Researcher: The target is a sigma factor from Bacillaceae: MDLDEAYRLYVNDLYRYLYSLSKSHFTAEDLVQESYYKAFLYMEDYEIKNIKTWLFKVAYHAFIDWQRRISGWCFMKRR

The starting nanobody, numbered sequentially along its chain, is: EVQLVESGGGLVQAGGSLRLSCAASGFTISTKYMYWYRQAPGKEREWVAAITSGGDTTYADSVKGRFTISRDNSKNTVYLQMNSLKPEDTAVYYCNVLLLDSSRHIEEYWGQGTQVTVSS

The predicted pose of the binder on its target:
Amino acid sequence: MDLDEAYRLYVNDLYRYLYSLSKSHFTAEDLVQESYYKAFLYMEDYEIKNIKTWLFKVAYHAFIDWQRRISGWCFMKRR
Amino acid sequence: EVQLVESGGGLVQAGGSLRLSCAASGFTISTKYMYWYRQAPGKEREWVAAITSGGDTTYADSVKGRFTISRDNSKNTVYLQMNSLKPEDTAVYYCNVLLLDSSRHIEEYWGQGTQVTVSS
């Protein structure tokens, strides 16, 4: 199963998962895009054996990274 | 209606440059991951470049250092600057986006393509 086939099969489930975490259509859509993008880049160099499990792990990590961005620790001035 | 329209292709000698455009309508590119692909005669379609919603870019190894993807959000247009062109770059070039419709389905959109021919 290649990435595009897997993505078509699982993208609605990924979206619903990310929406349940973020509560935002815009955020869920962006994280779906990020998840595909990260998987695509990884598969240029590596084989993925369980692509469904891997896509959901990537989606969760993308959500965590998004959460850290909006928490603003980069915007929290030391001053 | 979502549309992607590529332009800027043509015939160019090896070592030359071309700038491709992908004009998007029916959606706003500023929040989208956008892709360039190409397909040479008798070959499978292959990825060339990507740009994220945040503006990060990546390239296939075969084009790194020669091609640059960019966008102009005010014109709703994605570009591919192609420098140091080689005969191996001869292909139809397509832009691509994945959009989530109101029913929570992902739809793939492709332009009709623009021909790039690099002669020796």
């Amino acid at each position: 199963m290649d990435l595009d086939e897997a993505y078509r099969l699982y993208v609605n489930d990924l979206y619903r998962y990310l929406y349940s975490l973020s509560k935002s259509h815009f955020t869920a859509e962006d994280l779906v895009q990020e998840s595909y993008y990260k998987a695509f880049l990884y598969m240029e160099d590596y084989e993925i054996k369980n692509i469904k499990t891997w896509l959901f792990k990537v989606a969760y990590h993308a959500f965590i990274d998004w959460q850290r961005r909006i928490s603003g620790w980069c915007f929290m001035k030391r001053r | 209606e979502v549309q992607l329209v590529e332009s800027g292709g043509g015939l160019v000698q090896a070592g030359g440059s071309l700038r491709l455009s992908c004009a998007a309508s029916g959606f706003t590119i500023s929040t989208k991951y956008m892709y360039w692909y190409r397909q040479a005669p008798g070959k499978e379609r292959e990825w060339v470049a990507a740009i994220t919603s945040g503006g990060d870019t990546t390239y296939a190894d075969s084009v790194k250092g020669r091609f640059t993807i960019s966008r102009d959000n005010s014109k709703n247009t994605v570009y591919l600057q192609m420098n140091s062109l080689k005969p191996e770059d001869t292909a139809v070039y397509y832009c691509n986006v994945l959009l989530l419709d109101s029913s929570r389905h992902i739809e793939e959109y492709w332009g009709q393509g623009t021909q790039v021919t690099v002669s020796s």

Modeller: Every structure and outcome here is a computed prediction, not a measurement.

Researcher: The first design combines Y33I, Y35I and R104G. In the binder's CDR1, Y33 touches target Q33, E34 and Y37, and Y35 touches target Y36; in CDR3, R104 hydrogen-bonds to target Y15 and H25. Does the combination improve binding, or is it a liability?

Modeller: It's a large predicted liability, and is dropped. No reliable bound arrangement emerges. Lost aromatic surface may be responsible, but no substitution can be singled out.

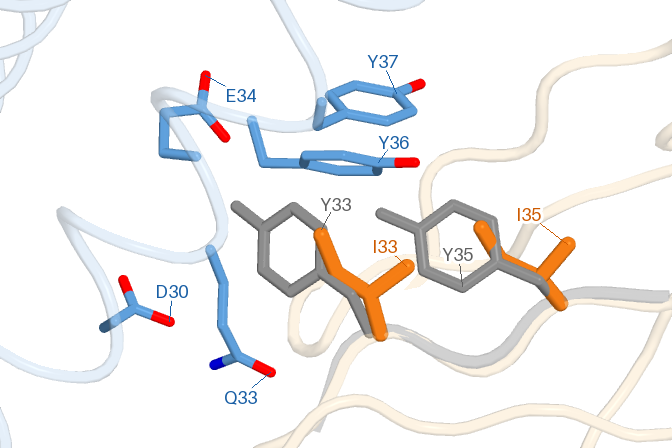
Y33I and Y35I overlaid on the earlier pose near target Q33, Y36 and Y37, with old side chains gray, new ones orange and target residues blue. Here and below, any dashes link polar atoms that lie close in one sampled model; the text follows the consensus of the predictions, so the two can differ.

Researcher: Characterise T58P with L98R and L100F. Binder T58, in CDR2, touches target Y37 and L41; in CDR3, L98 meets target Y36, and L100 meets target Y15 and E29.

Modeller: Predicted binding is essentially unchanged, so the starting design stays. The proline keeps those neighbours, the arginine forms a salt bridge with target D4, and the phenylalanine adds target V11 and V32. Losing binder Y33's hydrogen bond to target E34 may offset these gains.

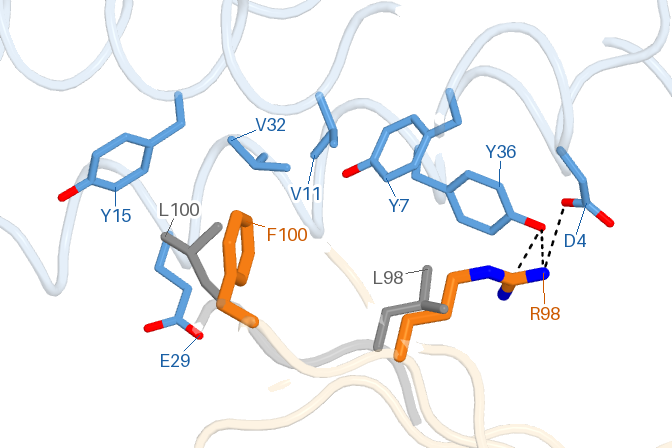
L98R and L100F near target D4, Y15, V32 and Y36.

Researcher: Does Y35W, enlarging the ring against target Y36, make the association less stable?

Modeller: No, modelled stability is about the same, and the starting design stays. Tryptophan also reaches target Y37 and F40, but hydrogen bonds from binder T31, Y33 and S53 disappear, perhaps cancelling the benefit.

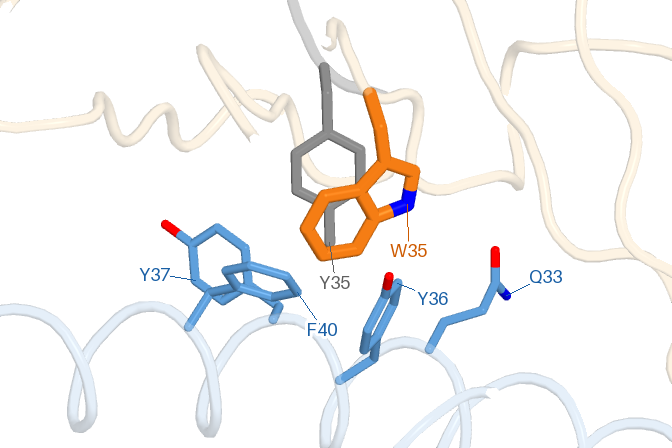
Y35W beside target Y36, Y37 and F40.

Researcher: Is A50P with T52R and R104K an improvement or a regression? Binder A50 and T52, in CDR2, rest against target Y37, while R104 bonds to target Y15 and H25.

Modeller: A large predicted regression, with no convincing complex, so it is discarded. Proline could distort the strand, or arginine crowd target Y37, but their effects aren't separated.

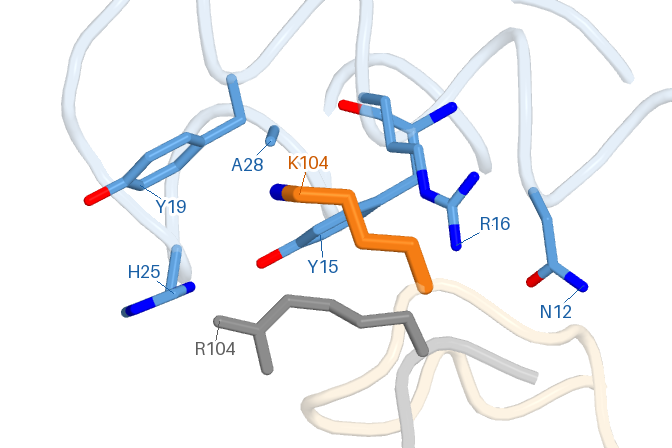
R104K overlaid on the earlier pose near target Y15 and H25.

Researcher: Rate Y35W with L98W for affinity. Both original side chains touch target Y36.

Modeller: Strongly positive, by prediction, and this becomes the current lead. Binder W35 covers target Y36, Y37 and F40, while W98 reaches target Y7 and R8. Since Y35W alone is neutral, L98W appears decisive, by itself or in partnership, perhaps because its broad ring reaches another helix.

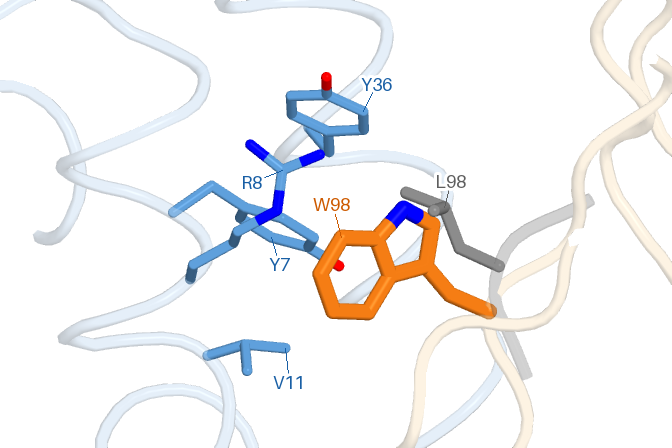
L98W among target Y7, R8, V11 and Y36.

Researcher: W35F shrinks the ring covering target Y36, Y37 and F40. Does it help, or is it a liability?

Modeller: It's a large liability in the predictions, so tryptophan stays. Phenylalanine misses target Y37, and binder T31 loses its hold on target F26 and Q33. The larger ring probably helps seat CDR1.

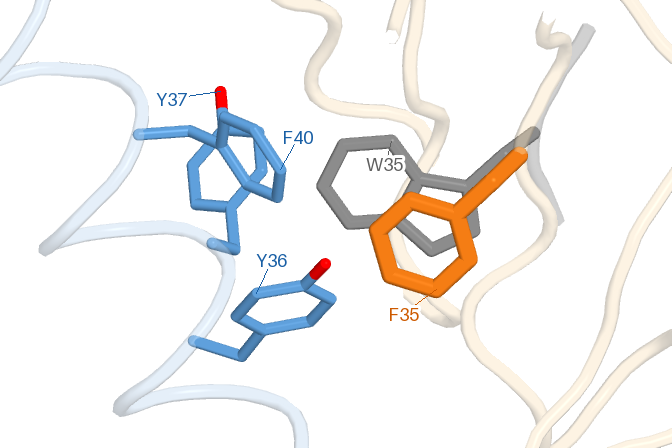
W35F beside target Y36, Y37 and F40.

Researcher: Characterise I106V with E108Q, in CDR3. Binder I106 touches target V11, Y15 and V32, and E108 forms a salt bridge with target R8.

Modeller: Predicted binding is impaired, and the current lead stands. Valine no longer reaches target V32, and neutral glutamine gives up the salt bridge. Either loss could matter.

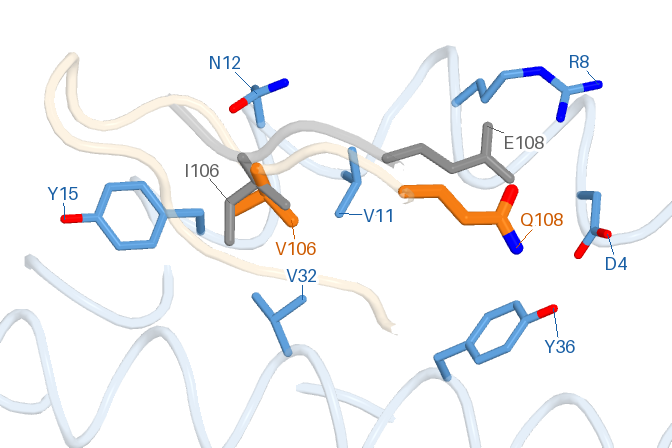
I106V and E108Q near target R8, V11, Y15 and V32.

Researcher: Does E107V, at a CDR3 position without lasting target contact, destabilise the association?

Modeller: No, computed stability is similar, and it isn't adopted. Valine doesn't engage the target either, which probably explains the indifference.

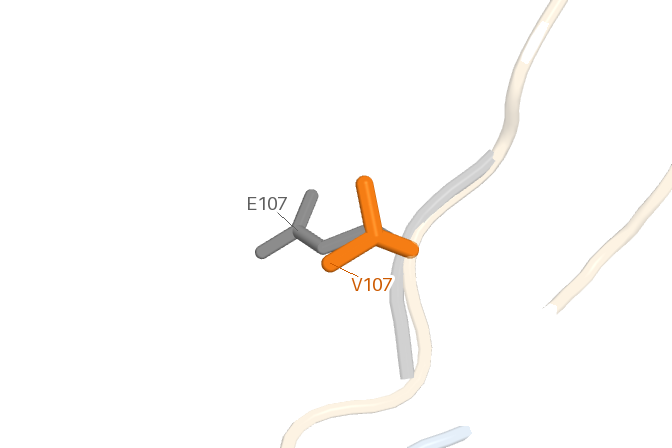
E107V, with no target residue close enough to draw.

Researcher: Is Y33E with S53N and L100K an improvement or a regression? Binder Y33 lies against target Q33, E34 and Y37, S53 grazes target D30, and L100 meets target Y15, H25 and E29.

Modeller: A severe predicted regression, and it is set aside. No dependable binding mode appears. Glutamate near target D30 and E34 could be repelled, though the other substitutions may contribute.

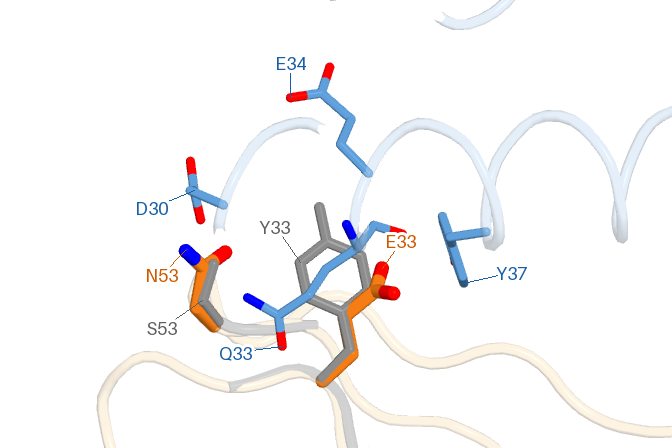
Y33E and S53N overlaid on the earlier pose near target D30, E34 and Y37.

Researcher: Rate K32R with Y33E and L100F. Binder K32, in CDR1, pairs with target E29; Y33 and L100 have the contacts just described.

Modeller: Strongly negative for expected affinity, so the current lead stays. Again the binder finds no clear placement. The shared Y33E is a suspect, but is not isolated.

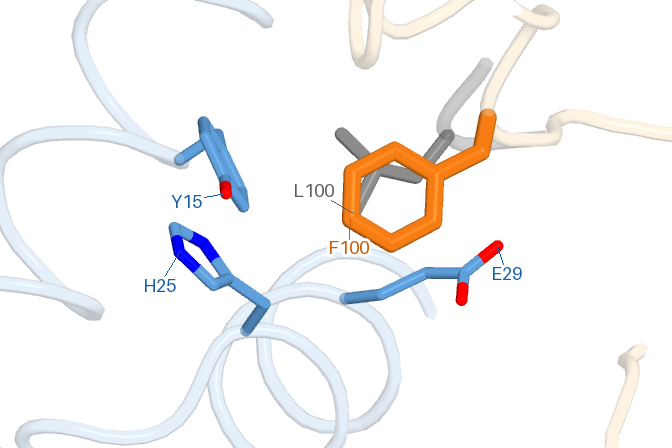
L100F overlaid on the earlier pose near target Y15, H25 and E29.

Researcher: Does R104G with I106V and E108Q help or hurt? Binder R104 now bonds to target H25, I106 touches target V11, Y15 and V32, and E108 pairs with target R8.

Modeller: It improves predicted binding, and all three are carried forward. Binder V106 shifts onto target Y7 and R8 while retaining V11, and binder S53 regains its bond to target D30. The other two substitutions hurt without R104G, so glycine's flexibility may let CDR3 settle differently.

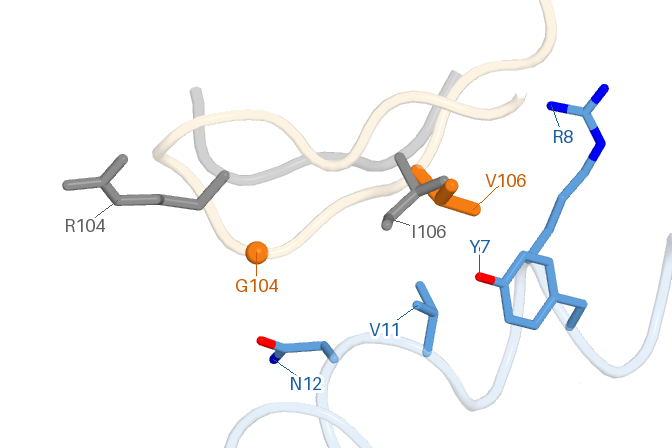
I106V and R104G near target Y7, R8, V11 and N12, with the old binder overlaid on the new pose.

Researcher: Characterise L99I, at a CDR3 position with no persistent target contact.

Modeller: Predicted binding improves, making this the current lead. Isoleucine has no lasting contact either, so the contacts don't explain the gain.

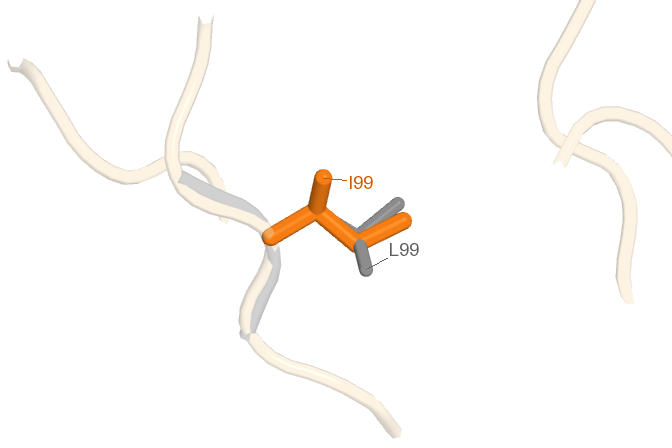
L99I, with no target residue close enough to draw.

Researcher: Binder Q108 only brushes target D4 and R8. Does Q108W make the association less stable?

Modeller: Yes, much less stable as modelled, so glutamine stays. The new ring hardly engages the target, while binder W98 trades target D4 and R8 for V32 and Q33. The added bulk may displace it.

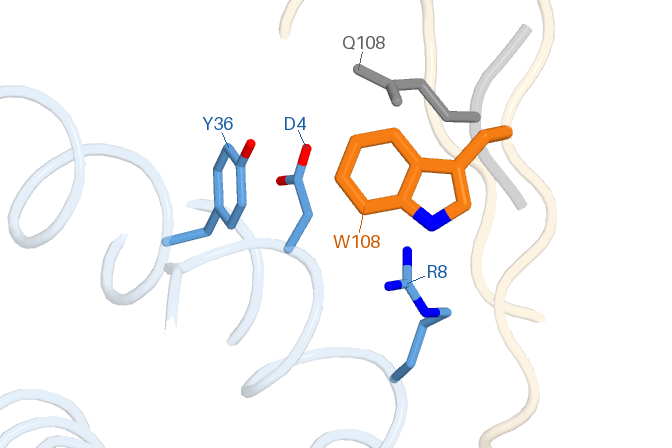
Q108W near target D4, R8 and Y36.

Researcher: Is G104R with E107I an improvement or a regression? Binder G104's backbone bonds to target N12, and E107 grazes target R8.

Modeller: Neither; it is predicted to perform on par, and isn't kept. Isoleucine stays clear of the target. Arginine contacts target N12 and Y15, but repulsion from target R16 may offset that. Glycine is apparently not essential in this setting.

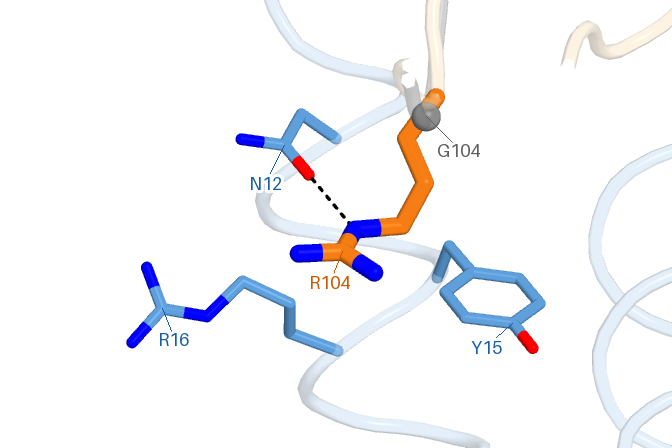
G104R near target N12, Y15 and R16.

Researcher: Rate L100Q with G104A. Binder L100 touches target Y15 and E29, and G104 bonds to target N12.

Modeller: Most likely null for predicted affinity, leaving the current lead in place. Glutamine loses target E29, while alanine rests against target N12 and Y15, possibly compensating.

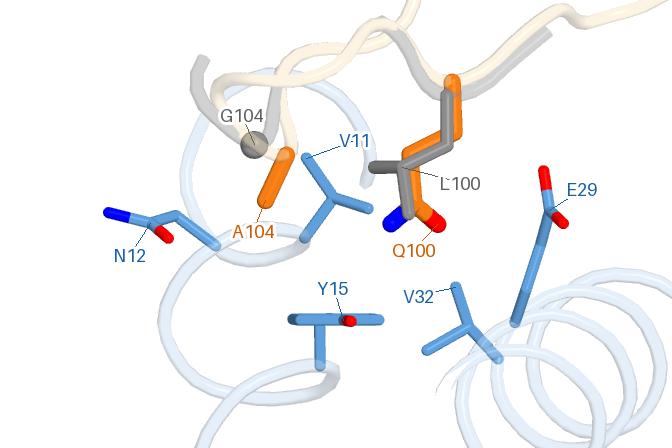
L100Q and G104A near target N12, Y15 and E29.

Researcher: Does Y33I with T52V and L100V improve binding, or is it a liability? Binder Y33 touches target Q33, E34 and Y37, T52 touches target Y37, and L100 touches target Y15 and E29.

Modeller: It's a predicted liability, and is dropped. Binder V52 keeps target Y37, but I33 loses target E34, and V100 exchanges target E29 for V11. The shorter side chains at 33 and 100 may cover this helix less well.

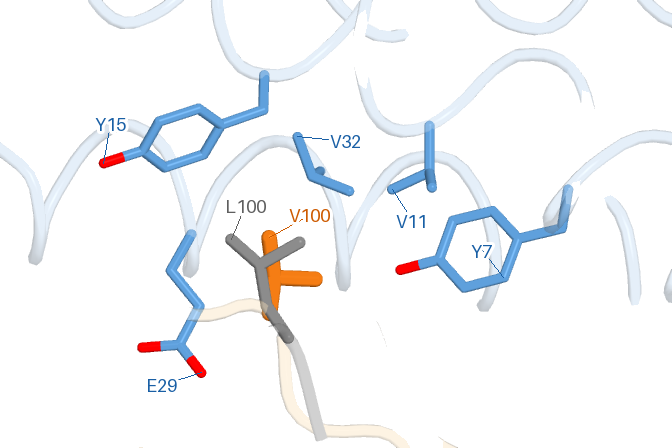
L100V near target V11, Y15 and E29.

Researcher: Characterise Y33W with A50I and G104H. Binder Y33 and A50 both lean on target Y37, and G104 bonds to target N12.

Modeller: Predicted binding is greatly impaired, so none is kept. Tryptophan gains a bond to target D30, but histidine loses the one to target N12, and binder W35 and W47 lose target F40 and L41, respectively. Extra bulk around target Y37 may push the surfaces apart.

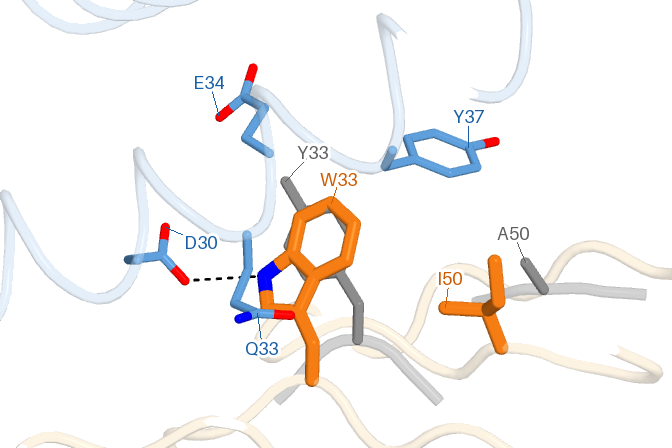
Y33W and A50I near target D30, E34 and Y37.

Researcher: Does H105R, at a CDR3 position that skims target V11, destabilise the association?

Modeller: No, expected stability is about the same, and histidine stays. Arginine also only skims target V11, suggesting a peripheral position, although binder L100 loses contact with target E29.

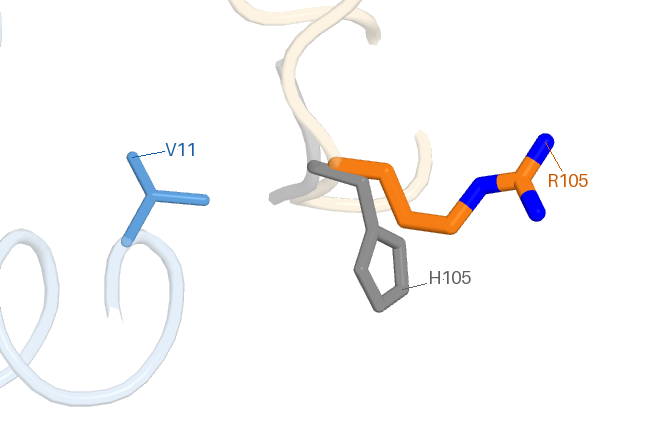
H105R near target V11.

Researcher: Which design is best overall?

Modeller: The one carrying Y35W, L98W, L99I, R104G, I106V and E108Q, which has a confidently modelled interface and is predicted to bind far better than the start: EVQLVESGGGLVQAGGSLRLSCAASGFTISTKYMWWYRQAPGKEREWVAAITSGGDTTYADSVKGRFTISRDNSKNTVYLQMNSLKPEDTAVYYCNVWILDSSGHVEQYWGQGTQVTVSS

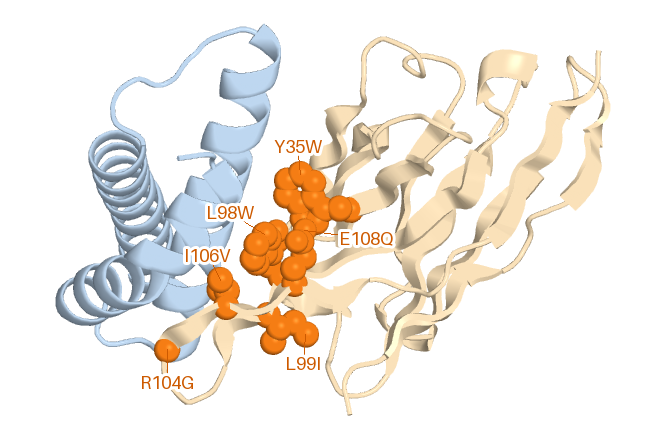
The final complex, with the target pale blue, the binder pale orange and side chains that differ from the start as orange spheres.

Researcher: What does this target want from a binder?

Modeller: The predictions favour broad aromatic surfaces against its helices, especially paired tryptophans: binder W35 over target Y36, Y37 and F40, and W98 among target D4, Y7, R8 and Y36. Framework W47 extends that cover to target L41 and E44, while binder K32 and S53 supply polar partners for target E29 and D30.

They also favour keeping binder Y33 and the small residues at 50 and 52, although those positions change only in combinations. In CDR3, they favour I99, and V106 with Q108 when introduced alongside G104. Binder positions 105 and 107 seem tolerant, and 104 accepts alanine or arginine in some combinations.

They argue against phenylalanine at binder position 35, tryptophan at 108 and, less certainly, negative charge at 33 or extra bulk around target Y37. A new contact is often not enough when it comes at the cost of an existing one.